Designing a nanobody against an archaeal DUF433 protein

How can a binder grip a surface that mixes positive charge, negative charge and oily side chains? This site on an archaeal DUF433 domain-containing protein spreads all three across its helices and loops. Covering nonpolar groups is generally favorable, but covering a charge strips away water that a polar partner must replace.

Target sequence: MVELNEGLFIVKTKGIVGGVARIKGSRVRVSDIAVDYDYHGLSPEEIAEQYPTISASDVHAALSYYRENPGKIREEIKERENAFKER

Starting nanobody (VHH) sequence: ELQLVESGGGLVQAGGSLTVSCAASGDIISDKDLGWSRQAPGKERELVAEITLGGRPRYADTVKGRFTISRDNAKNTLYLQMNSLKPEDTAMYYCAALDTTDGKYTGHWGQGTQVTVSG

Predicted structure:
């Protein structure tokens, strides 16, 4: 078992989506929710409607995790964007 | 070893449509972040579309509503459908797939396919 709990609803699991923080029971990363919320301006309810496996409560949990770990999540977002654009 | 090959680029008139494809071999793409980037002469490389691991597509504001990213996991192929093309869309288009391990991203890129929009 390689699952690390980061709270009641947020987990990190070796081998699942690269081990980054995600909503428990899904492949939806905290960084995915952060991009939808901060960069694309979606409400938590709108975000939940885009992901059939998660609830609005899960989205709020992800946003709370993001607010507590803003540097780590923003760095993850930036590194992913850079990986698409640079060699 | 994952290899990516873009195809489908060409010359098209403004207002026209074009689909570019990215065929993958050596590994599957279903477990990767996928995207299309473009680079016009004299400009920085720009991410125009991506599909996350959760399967949700995202677009740059400059192409939103005109471009559609999709994948066919059975064919191990990524697509970009480009409609209502403008001269500003003229660029080399690059397919990318990202592996993630312990929060680090490793990119795999193709050689690119040229899209030229005249008019």
């Amino acid at each position: 078992m390689v699952e690390l709990n980061e709270g009641l609803f947020i987990v990190k699991t070796k081998g699942i989506v690269g081990g980054v923080a995600r909503i428990k029971g899904s492949r939806v990363r905290v960084s995915d929710i952060a991009v939808d919320y901060d960069y694309h301006g979606l409400s938590p309810e709108e975000i939940a409607e885009q992901y059939p496996t998660i609830s609005a409560s899960d989205v709020h949990a992800a946003l709370s995790y993001y607010r507590e770990n803003p540097g780590k999540i923003r760095e993850e977002i930036k590194e992913r964007e850079n990986a698409f654009k640079e060699r | 070893e994952l290899q990516l090959v873009e195809s489908g680029g060409g010359l098209v008139q403004a207002g026209g449509s074009l689909t570019v494809s990215c065929a993958a071999s050596g590994d599957i793409i279903s477990d990767k972040d996928l995207g299309w980037s473009r680079q016009a002469p004299g400009k920085e490389r720009e991410l125009v579309a991506e599909i996350t691991l959760g399967g949700r597509p995202r677009y740059a504001d400059t192409v939103k509503g005109r471009f559609t990213i999709s994948r066919d996991n059975a064919k191990n192929t990524l697509y970009l459908q480009m409609n209502s093309l403008k001269p500003e869309d003229t660029a080399m288009y690059y397919c990318a797939a990202l592996d993630t391990t312990d929060g680090k991203y490793t990119g795999h890129w193709g050689q690119g396919t040229q899209v030229t929009v005249s008019g």

All structures and mutation effects here are computed predictions, not measurements. Numbering runs sequentially along each chain and follows no antibody scheme. Each step mutates the binder's baseline, the best design so far, whose variable loops are called CDR1, CDR2 and CDR3.

Step 1. Does p.Arg58Trp/p.Tyr105Asp/p.Gly107Ile improve predicted binding? In CDR2, Arg58 forms salt bridges with target Asp32 and Asp36. In CDR3, Tyr105 hydrogen-bonds to target Arg29 and Arg80, and Gly107 grazes target Ala83.

Result: No, it makes predicted binding far worse, and the baseline stays. The variant cannot be placed reliably on the target. Losing two well-connected side chains at once is a plausible cause.

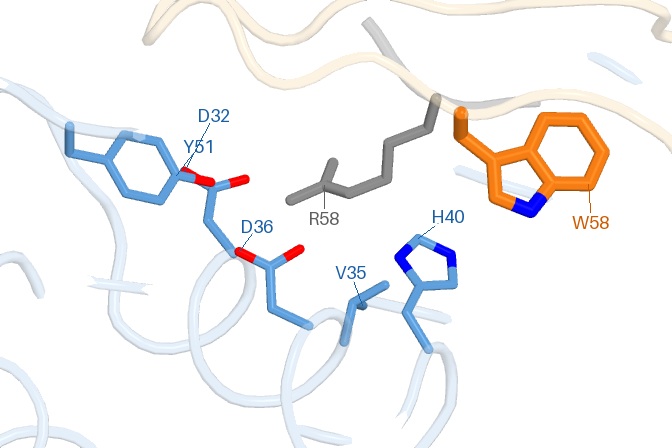
The p.Arg58Trp site, with the old side chain gray, the new one orange, and target residues including Asp32 and Asp36 blue. These views use one predicted model apiece and draw its polar contacts as dashes; a bond that most other predictions lack is treated as absent in the text.

Step 2. In your view, does p.Leu98Trp/p.Lys104Arg/p.Tyr105Gln make the binder stick better? Within CDR3, Leu98 rests against target Arg80, Ala83 and Phe84, Lys104 brushes target Glu79, and Tyr105 lies along target Glu76, Glu79 and Arg80.

Result: No, predicted binding is far worse, and the baseline holds. No dependable binding geometry emerges. Tryptophan may crowd the target helix, while glutamine gives up a broad ring surface.

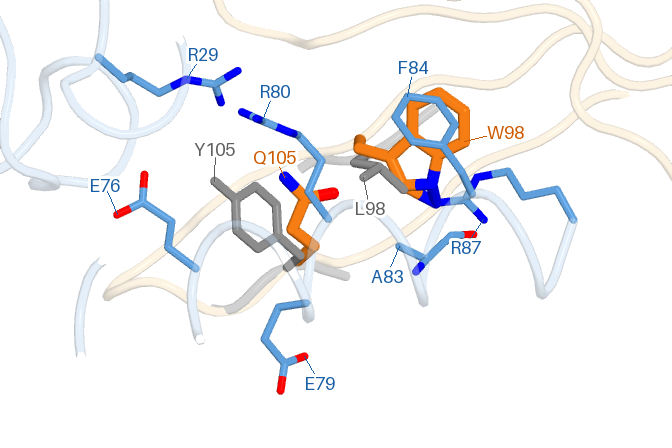
Mutations p.Leu98Trp/p.Tyr105Gln with target Arg29, Arg80 and Phe84.

Step 3. Is p.Gly35Leu/p.Gly54Asp/p.Thr100Arg/p.Thr101Val likely to make the binder stickier? The old residues make only glancing contacts: CDR1 Gly35 with target Phe84, CDR2 Gly54 with target Arg27, and both CDR3 threonines with target Gly18.

Result: No, it is predicted to be less sticky and is set aside. Its placement is uncertain, so contacts cannot explain the loss.

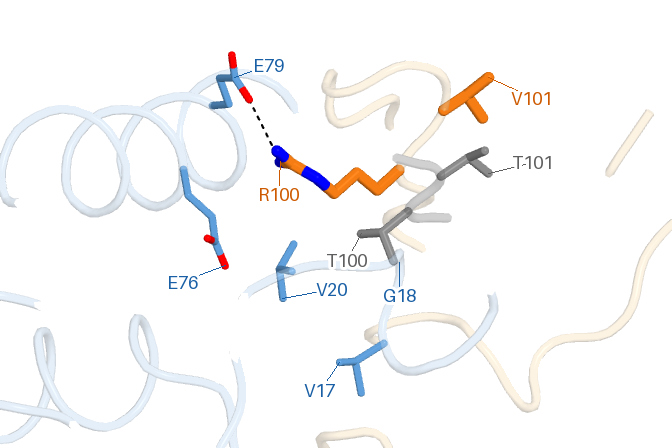
Mutations p.Thr100Arg/p.Thr101Val with target Val17, Gly18 and Val20.

Step 4. Should I expect p.Asp33Glu/p.Thr52Asp/p.Ala96Phe/p.Thr101Tyr to leave binding intact, or change it? CDR1 Asp33 pairs with target Arg29, and CDR3 Ala96 meets target Phe84. Binder Thr52 skims target Arg29 and Asp32, as binder Thr101 does target Gly18.

Result: Expect a large change for the worse, so the baseline remains. No trustworthy complex is predicted. Phenylalanine may not fit where alanine did, though any of the four mutations could contribute.

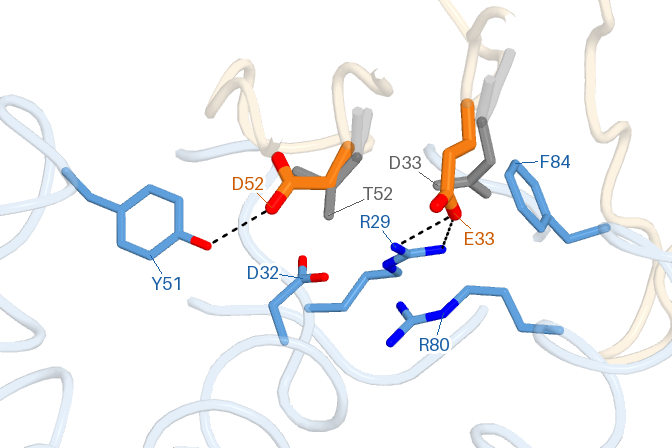
Mutations p.Asp33Glu/p.Thr52Asp with target Arg29, Asp32 and Arg80.

Step 5. What happens to binding if we go with p.Gly54Val/p.Tyr105Arg? Binder Gly54 hardly reaches target Arg27, while binder Tyr105 hydrogen-bonds to target Arg29 and Arg80.

Result: Predicted binding improves greatly, and both mutations enter the baseline. Val54 nestles against target Val28, Asp32 and Tyr51, whereas Arg105 sits near the like charges of target Arg29 and Arg80. Binder Arg58 also trades its salt bridges for one with target Glu81. The valine's added packing may outweigh the repulsion, but neither mutation is tested alone.

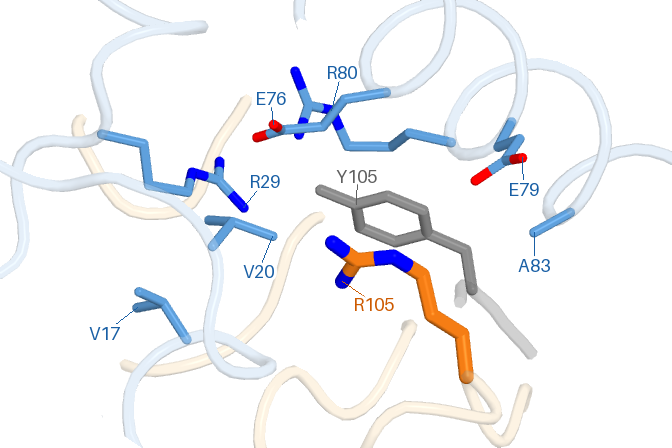
Mutation p.Tyr105Arg with target Arg29, Glu79 and Arg80.

Step 6. Can p.Asp33Arg/p.Arg105Lys be regarded as beneficial for engaging the target? Binder Asp33 now forms salt bridges with target Arg29 and Arg80, both also close to binder Arg105.

Result: No, it is predicted to be highly detrimental and is dropped. The binding geometry is unreliable, but reversing the charge at position 33 probably turns attraction to those arginines into repulsion.

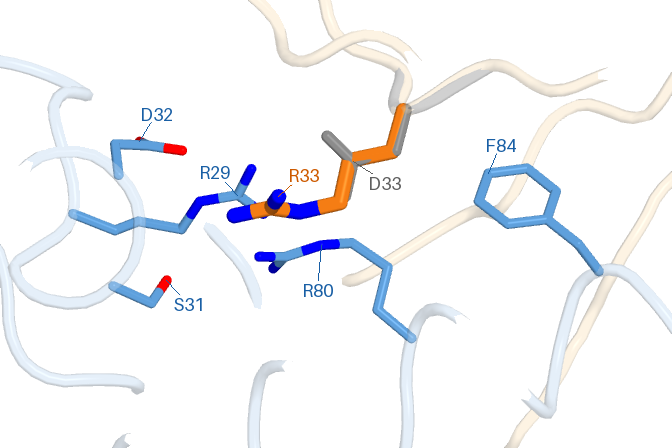
Mutation p.Asp33Arg, laid onto the earlier design's pose, with target Arg29 and Arg80.

Step 7. Does p.Asp31Glu/p.Ala96Leu improve binding? CDR1 Asp31 just reaches target Arg27, and binder Ala96 sits against target Phe84.

Result: No, predicted binding worsens, and the baseline is kept. The longer Glu31 forms a salt bridge with target Arg27, and Leu96 still meets target Phe84, but binder Arg45, Arg56 and Arg58 lose or exchange contacts. The extra bulk at 96 may nudge the interface out of position.

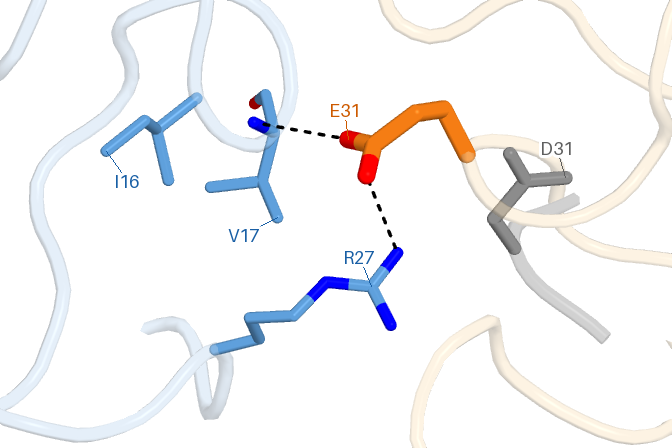
Mutation p.Asp31Glu with target Ile16, Val17 and Arg27.

Step 8. Would you say p.Glu50Phe/p.Arg58Val/p.Thr101Ser/p.Asp102Thr makes the binder stick better? In CDR2, Glu50 leans on target Phe84, and Arg58 contacts target Val35, Tyr39 and Glu81. Binder Thr101 and Asp102 graze target Gly18.

Result: No, predicted binding is worse, leaving the baseline unchanged. Phe50 covers target Arg80, Glu81 and Phe84, but Val58 keeps only target Tyr39, and Thr102 has no lasting partner. The new ring may not repay the lost reach and salt bridge at 58.

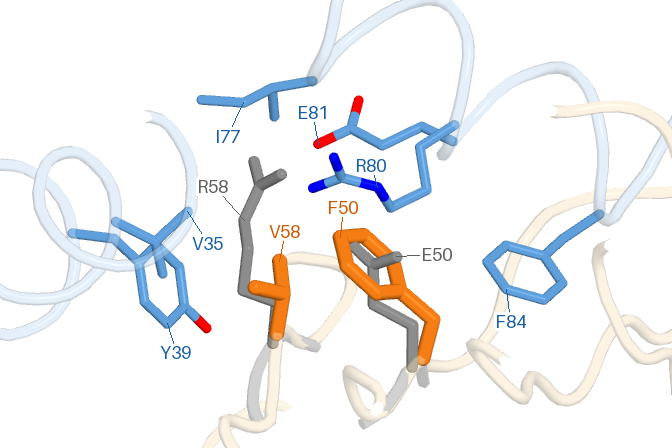
Mutations p.Glu50Phe/p.Arg58Val with target Tyr39, Glu81 and Phe84.

Step 9. Is p.Arg58Tyr likely to make the binder stickier? This CDR2 arginine lies against target Val35 and Tyr39 and pairs with target Glu81.

Result: Yes, it is predicted to be stickier and becomes the baseline. Tyr58 contacts target Val35 and His40 and hydrogen-bonds to target Asp36. This lone mutation earns the credit, probably because a ring tipped with a hydroxyl suits a patch that is partly nonpolar and partly acidic.

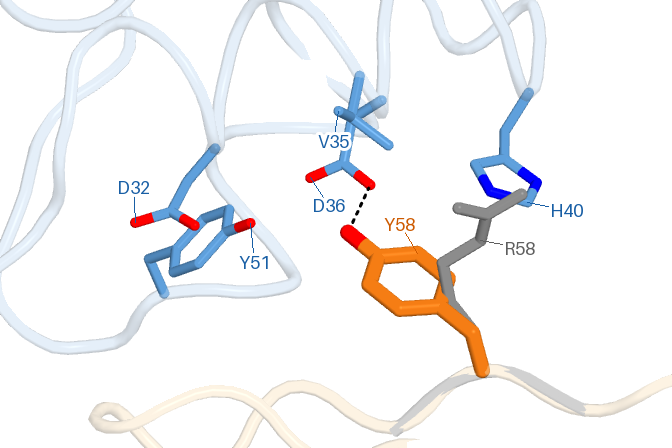
Mutation p.Arg58Tyr, with the old binder laid onto the new pose, beside target Val35, Asp36 and His40.

Step 10. Should I expect p.Leu53Glu/p.Arg56Met/p.Ala96Leu to preserve binding, or change it? In CDR2, Leu53 lies across target Val17, Arg27 and Arg29, and Arg56 pairs with target Asp36. Binder Ala96 touches target Phe84.

Result: Expect much weaker binding, so the baseline stands. Glu53 gains a salt bridge with target Arg27 but loses the other neighbors. Met56 retains packing against target Gln50 and Tyr51 without the charge pair, and Leu96 still meets target Phe84. The CDR2 losses plausibly outweigh the new bridge.

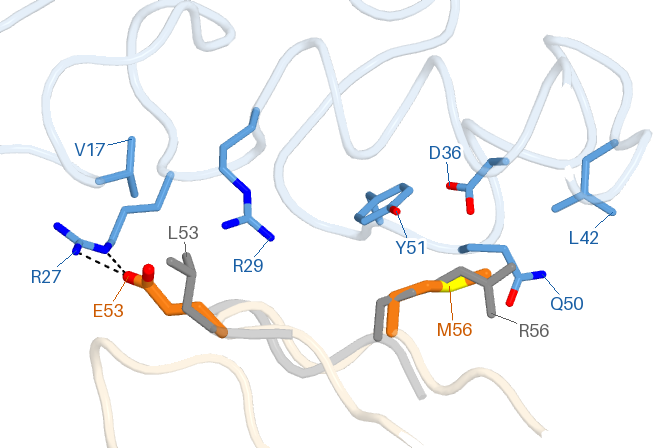
Mutations p.Leu53Glu/p.Arg56Met with target Arg27, Asp36 and Tyr51.

Step 11. What happens to binding with p.Thr100Leu? This CDR3 threonine only brushes target Gly18.

Result: Predicted binding is roughly unchanged, and the mutation is not kept. Leu100 skims target Val17, Gly18 and Arg29, perhaps too lightly to matter in this baseline.

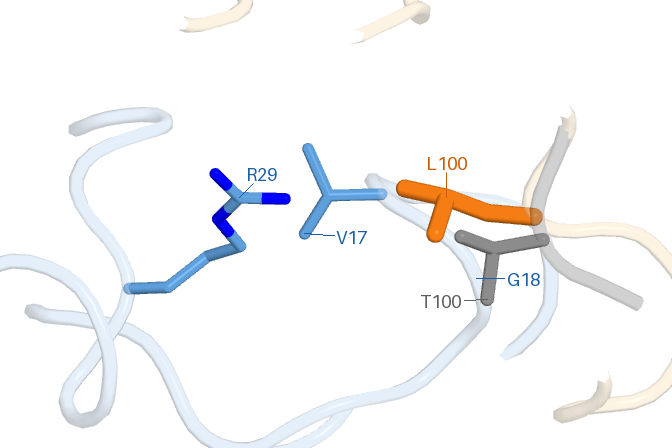
Mutation p.Thr100Leu with target Val17, Gly18 and Arg29.

Step 12. Can p.Ser30Thr/p.Leu98Ile/p.Arg105Tyr be regarded as beneficial? CDR1 Ser30 makes a backbone hydrogen bond with target Arg27. Binder Leu98 meets target Arg80, Ala83 and Phe84, and binder Arg105 rests on target Glu79 near target Arg29.

Result: Yes, it is predicted to be beneficial, and all three mutations carry forward. Thr30 keeps the backbone bond, and Ile98 loses target Arg80. The restored Tyr105 lies along target Glu76, Glu79 and Arg80, hydrogen-bonding to the first. Relief of charge repulsion is a likely contributor, though not isolated.

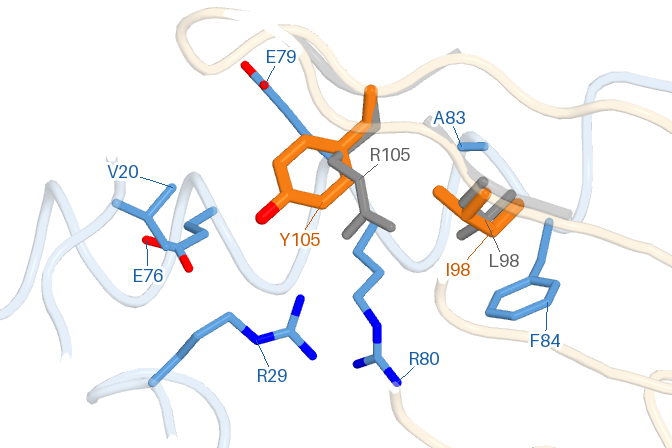
Mutations p.Leu98Ile/p.Arg105Tyr with target Glu76, Arg80 and Phe84.

Step 13. Does p.Ala96Ile/p.Gly107Leu improve binding? In CDR3, Ala96 touches target Phe84, and Gly107 scarcely reaches target Ala83.

Result: No, predicted binding worsens, and the baseline stays. Ile96 still meets target Phe84, and Leu107 contacts target Ala83 and Glu86. However, binder Glu50 loses a salt bridge with target Arg80, and binder Tyr105 leaves target Glu76. The larger side chains may wedge the helix away.

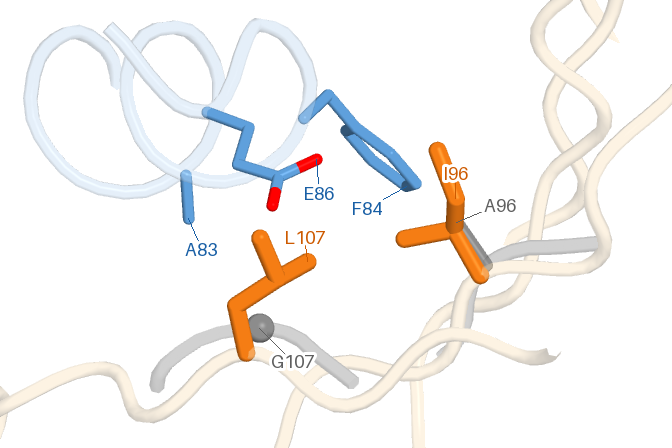
Mutations p.Ala96Ile/p.Gly107Leu with target Ala83, Phe84 and Glu86.

Step 14. Do you think p.Ile28Thr/p.Thr30Tyr/p.Ile98Leu/p.Thr100Leu makes the binder stick better? In CDR1, Ile28 has no consistent target partner, and Thr30 has a backbone bond with target Arg27. In CDR3, Ile98 meets target Ala83 and Phe84, and Thr100 rests on target Gly18.

Result: Yes, predicted binding improves, making this the baseline. Tyr30 adds packing and another hydrogen bond to target Arg27, Leu98 regains target Arg80, and Leu100 covers target Val17, Gly18 and Val20. Thr28 stays unengaged. Broader packing probably helps, though Leu100 alone is neutral in step 11.

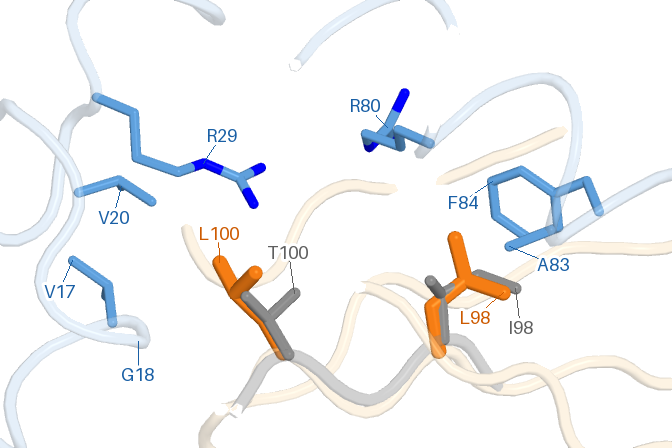
Mutations p.Ile98Leu/p.Thr100Leu with target Val17, Val20, Arg80 and Phe84.

Step 15. Is p.Asp33Gln/p.Leu98Phe/p.Lys104Tyr likely to make the binder stickier? Binder Asp33 pairs with target Arg29 and Arg80, and binder Lys104 with target Glu79. Binder Leu98 fits against target Arg80, Ala83 and Phe84.

Result: No, it is predicted to be far less sticky and is discarded. Gln33 hydrogen-bonds to target Arg29, Phe98 loses target Arg80, and Tyr104 only grazes target Glu79. Removing the charges at 33 and 104 likely accounts for part of the drop.

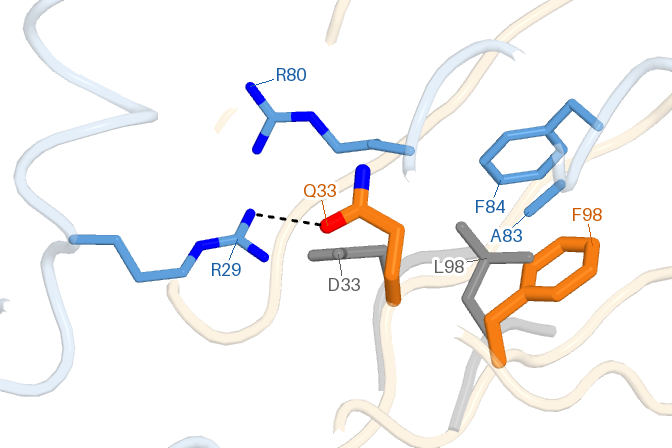
Mutations p.Asp33Gln/p.Leu98Phe with target Arg29, Arg80 and Phe84.

Step 16. Should I expect p.Gly103Ala/p.Tyr105Arg to leave binding intact, or change it? CDR3 Gly103 shares a backbone hydrogen bond with target Gly18. Binder Tyr105 hydrogen-bonds to target Arg29 and covers target Glu79 and Arg80.

Result: Expect a change for the worse, so the baseline holds. Ala103 loses its grip on the target, while Arg105 forms a salt bridge with target Glu79. The added methyl may disturb the loop's shape, and losing the ring may also cost packing.

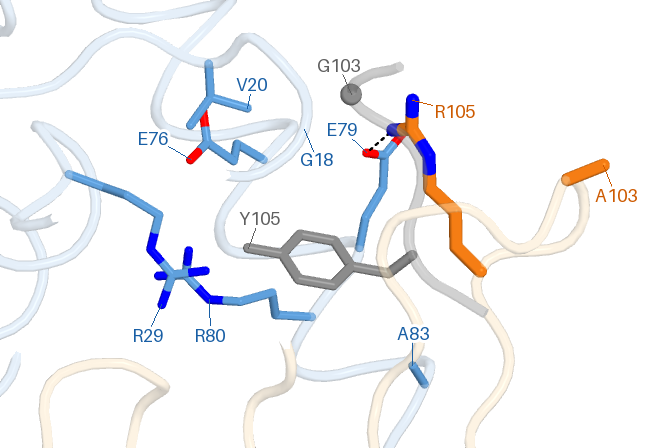
Mutations p.Gly103Ala/p.Tyr105Arg with target Gly18, Arg29 and Glu79.

Step 17. What happens if we go with p.Thr101Val/p.Tyr105Phe? Binder Thr101 skims target Gly18, and binder Tyr105 hydrogen-bonds to target Arg29 while resting on target Glu79 and Arg80.

Result: Predicted binding hardly moves, and the baseline is retained. Val101 remains peripheral, and Phe105 keeps the packing without the hydrogen bond, suggesting that the ring matters more than its hydroxyl.

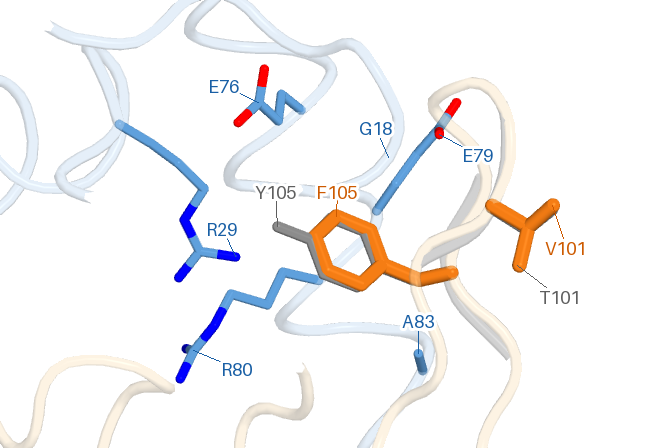
Mutations p.Thr101Val/p.Tyr105Phe with target Gly18, Glu79 and Arg80.

The best design comes from step 14 and is predicted to bind far better than the start, with a confidently modelled interface. Its net mutations are p.Ile28Thr/p.Ser30Tyr/p.Gly54Val/p.Arg58Tyr/p.Thr100Leu.

Final sequence: ELQLVESGGGLVQAGGSLTVSCAASGDTIYDKDLGWSRQAPGKERELVAEITLVGRPYYADTVKGRFTISRDNAKNTLYLQMNSLKPEDTAMYYCAALDLTDGKYTGHWGQGTQVTVSG

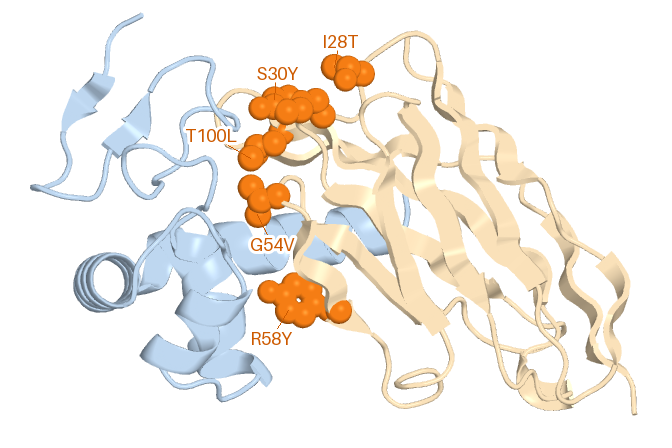
The whole final complex, with the target pale blue, the binder pale orange and side chains that differ from the start as orange spheres.

What does this target want from a binder? The predictions favor matched charges: binder Asp33 facing target Arg29 and Arg80, Glu50 facing target Arg80, Arg56 facing target Asp36, and Lys104 facing target Glu79. They favor tyrosine at binder position 58, the only gain traced to a single mutation, along with tyrosine at 30 against target Arg27 and an aromatic ring at 105.

Around these, the favored binder lays aliphatic Leu53, Val54 and Leu100 on the target's loops, keeps Gly103 for backbone pairing, and surrounds target Phe84 with its own Ala96, Leu98 and framework Leu47 and Trp109. The predictions disfavor removing or reversing the charge at binder position 33, enlarging 96 or 107, and putting an aromatic side chain at 98, although each warning rests on mutations made in combination.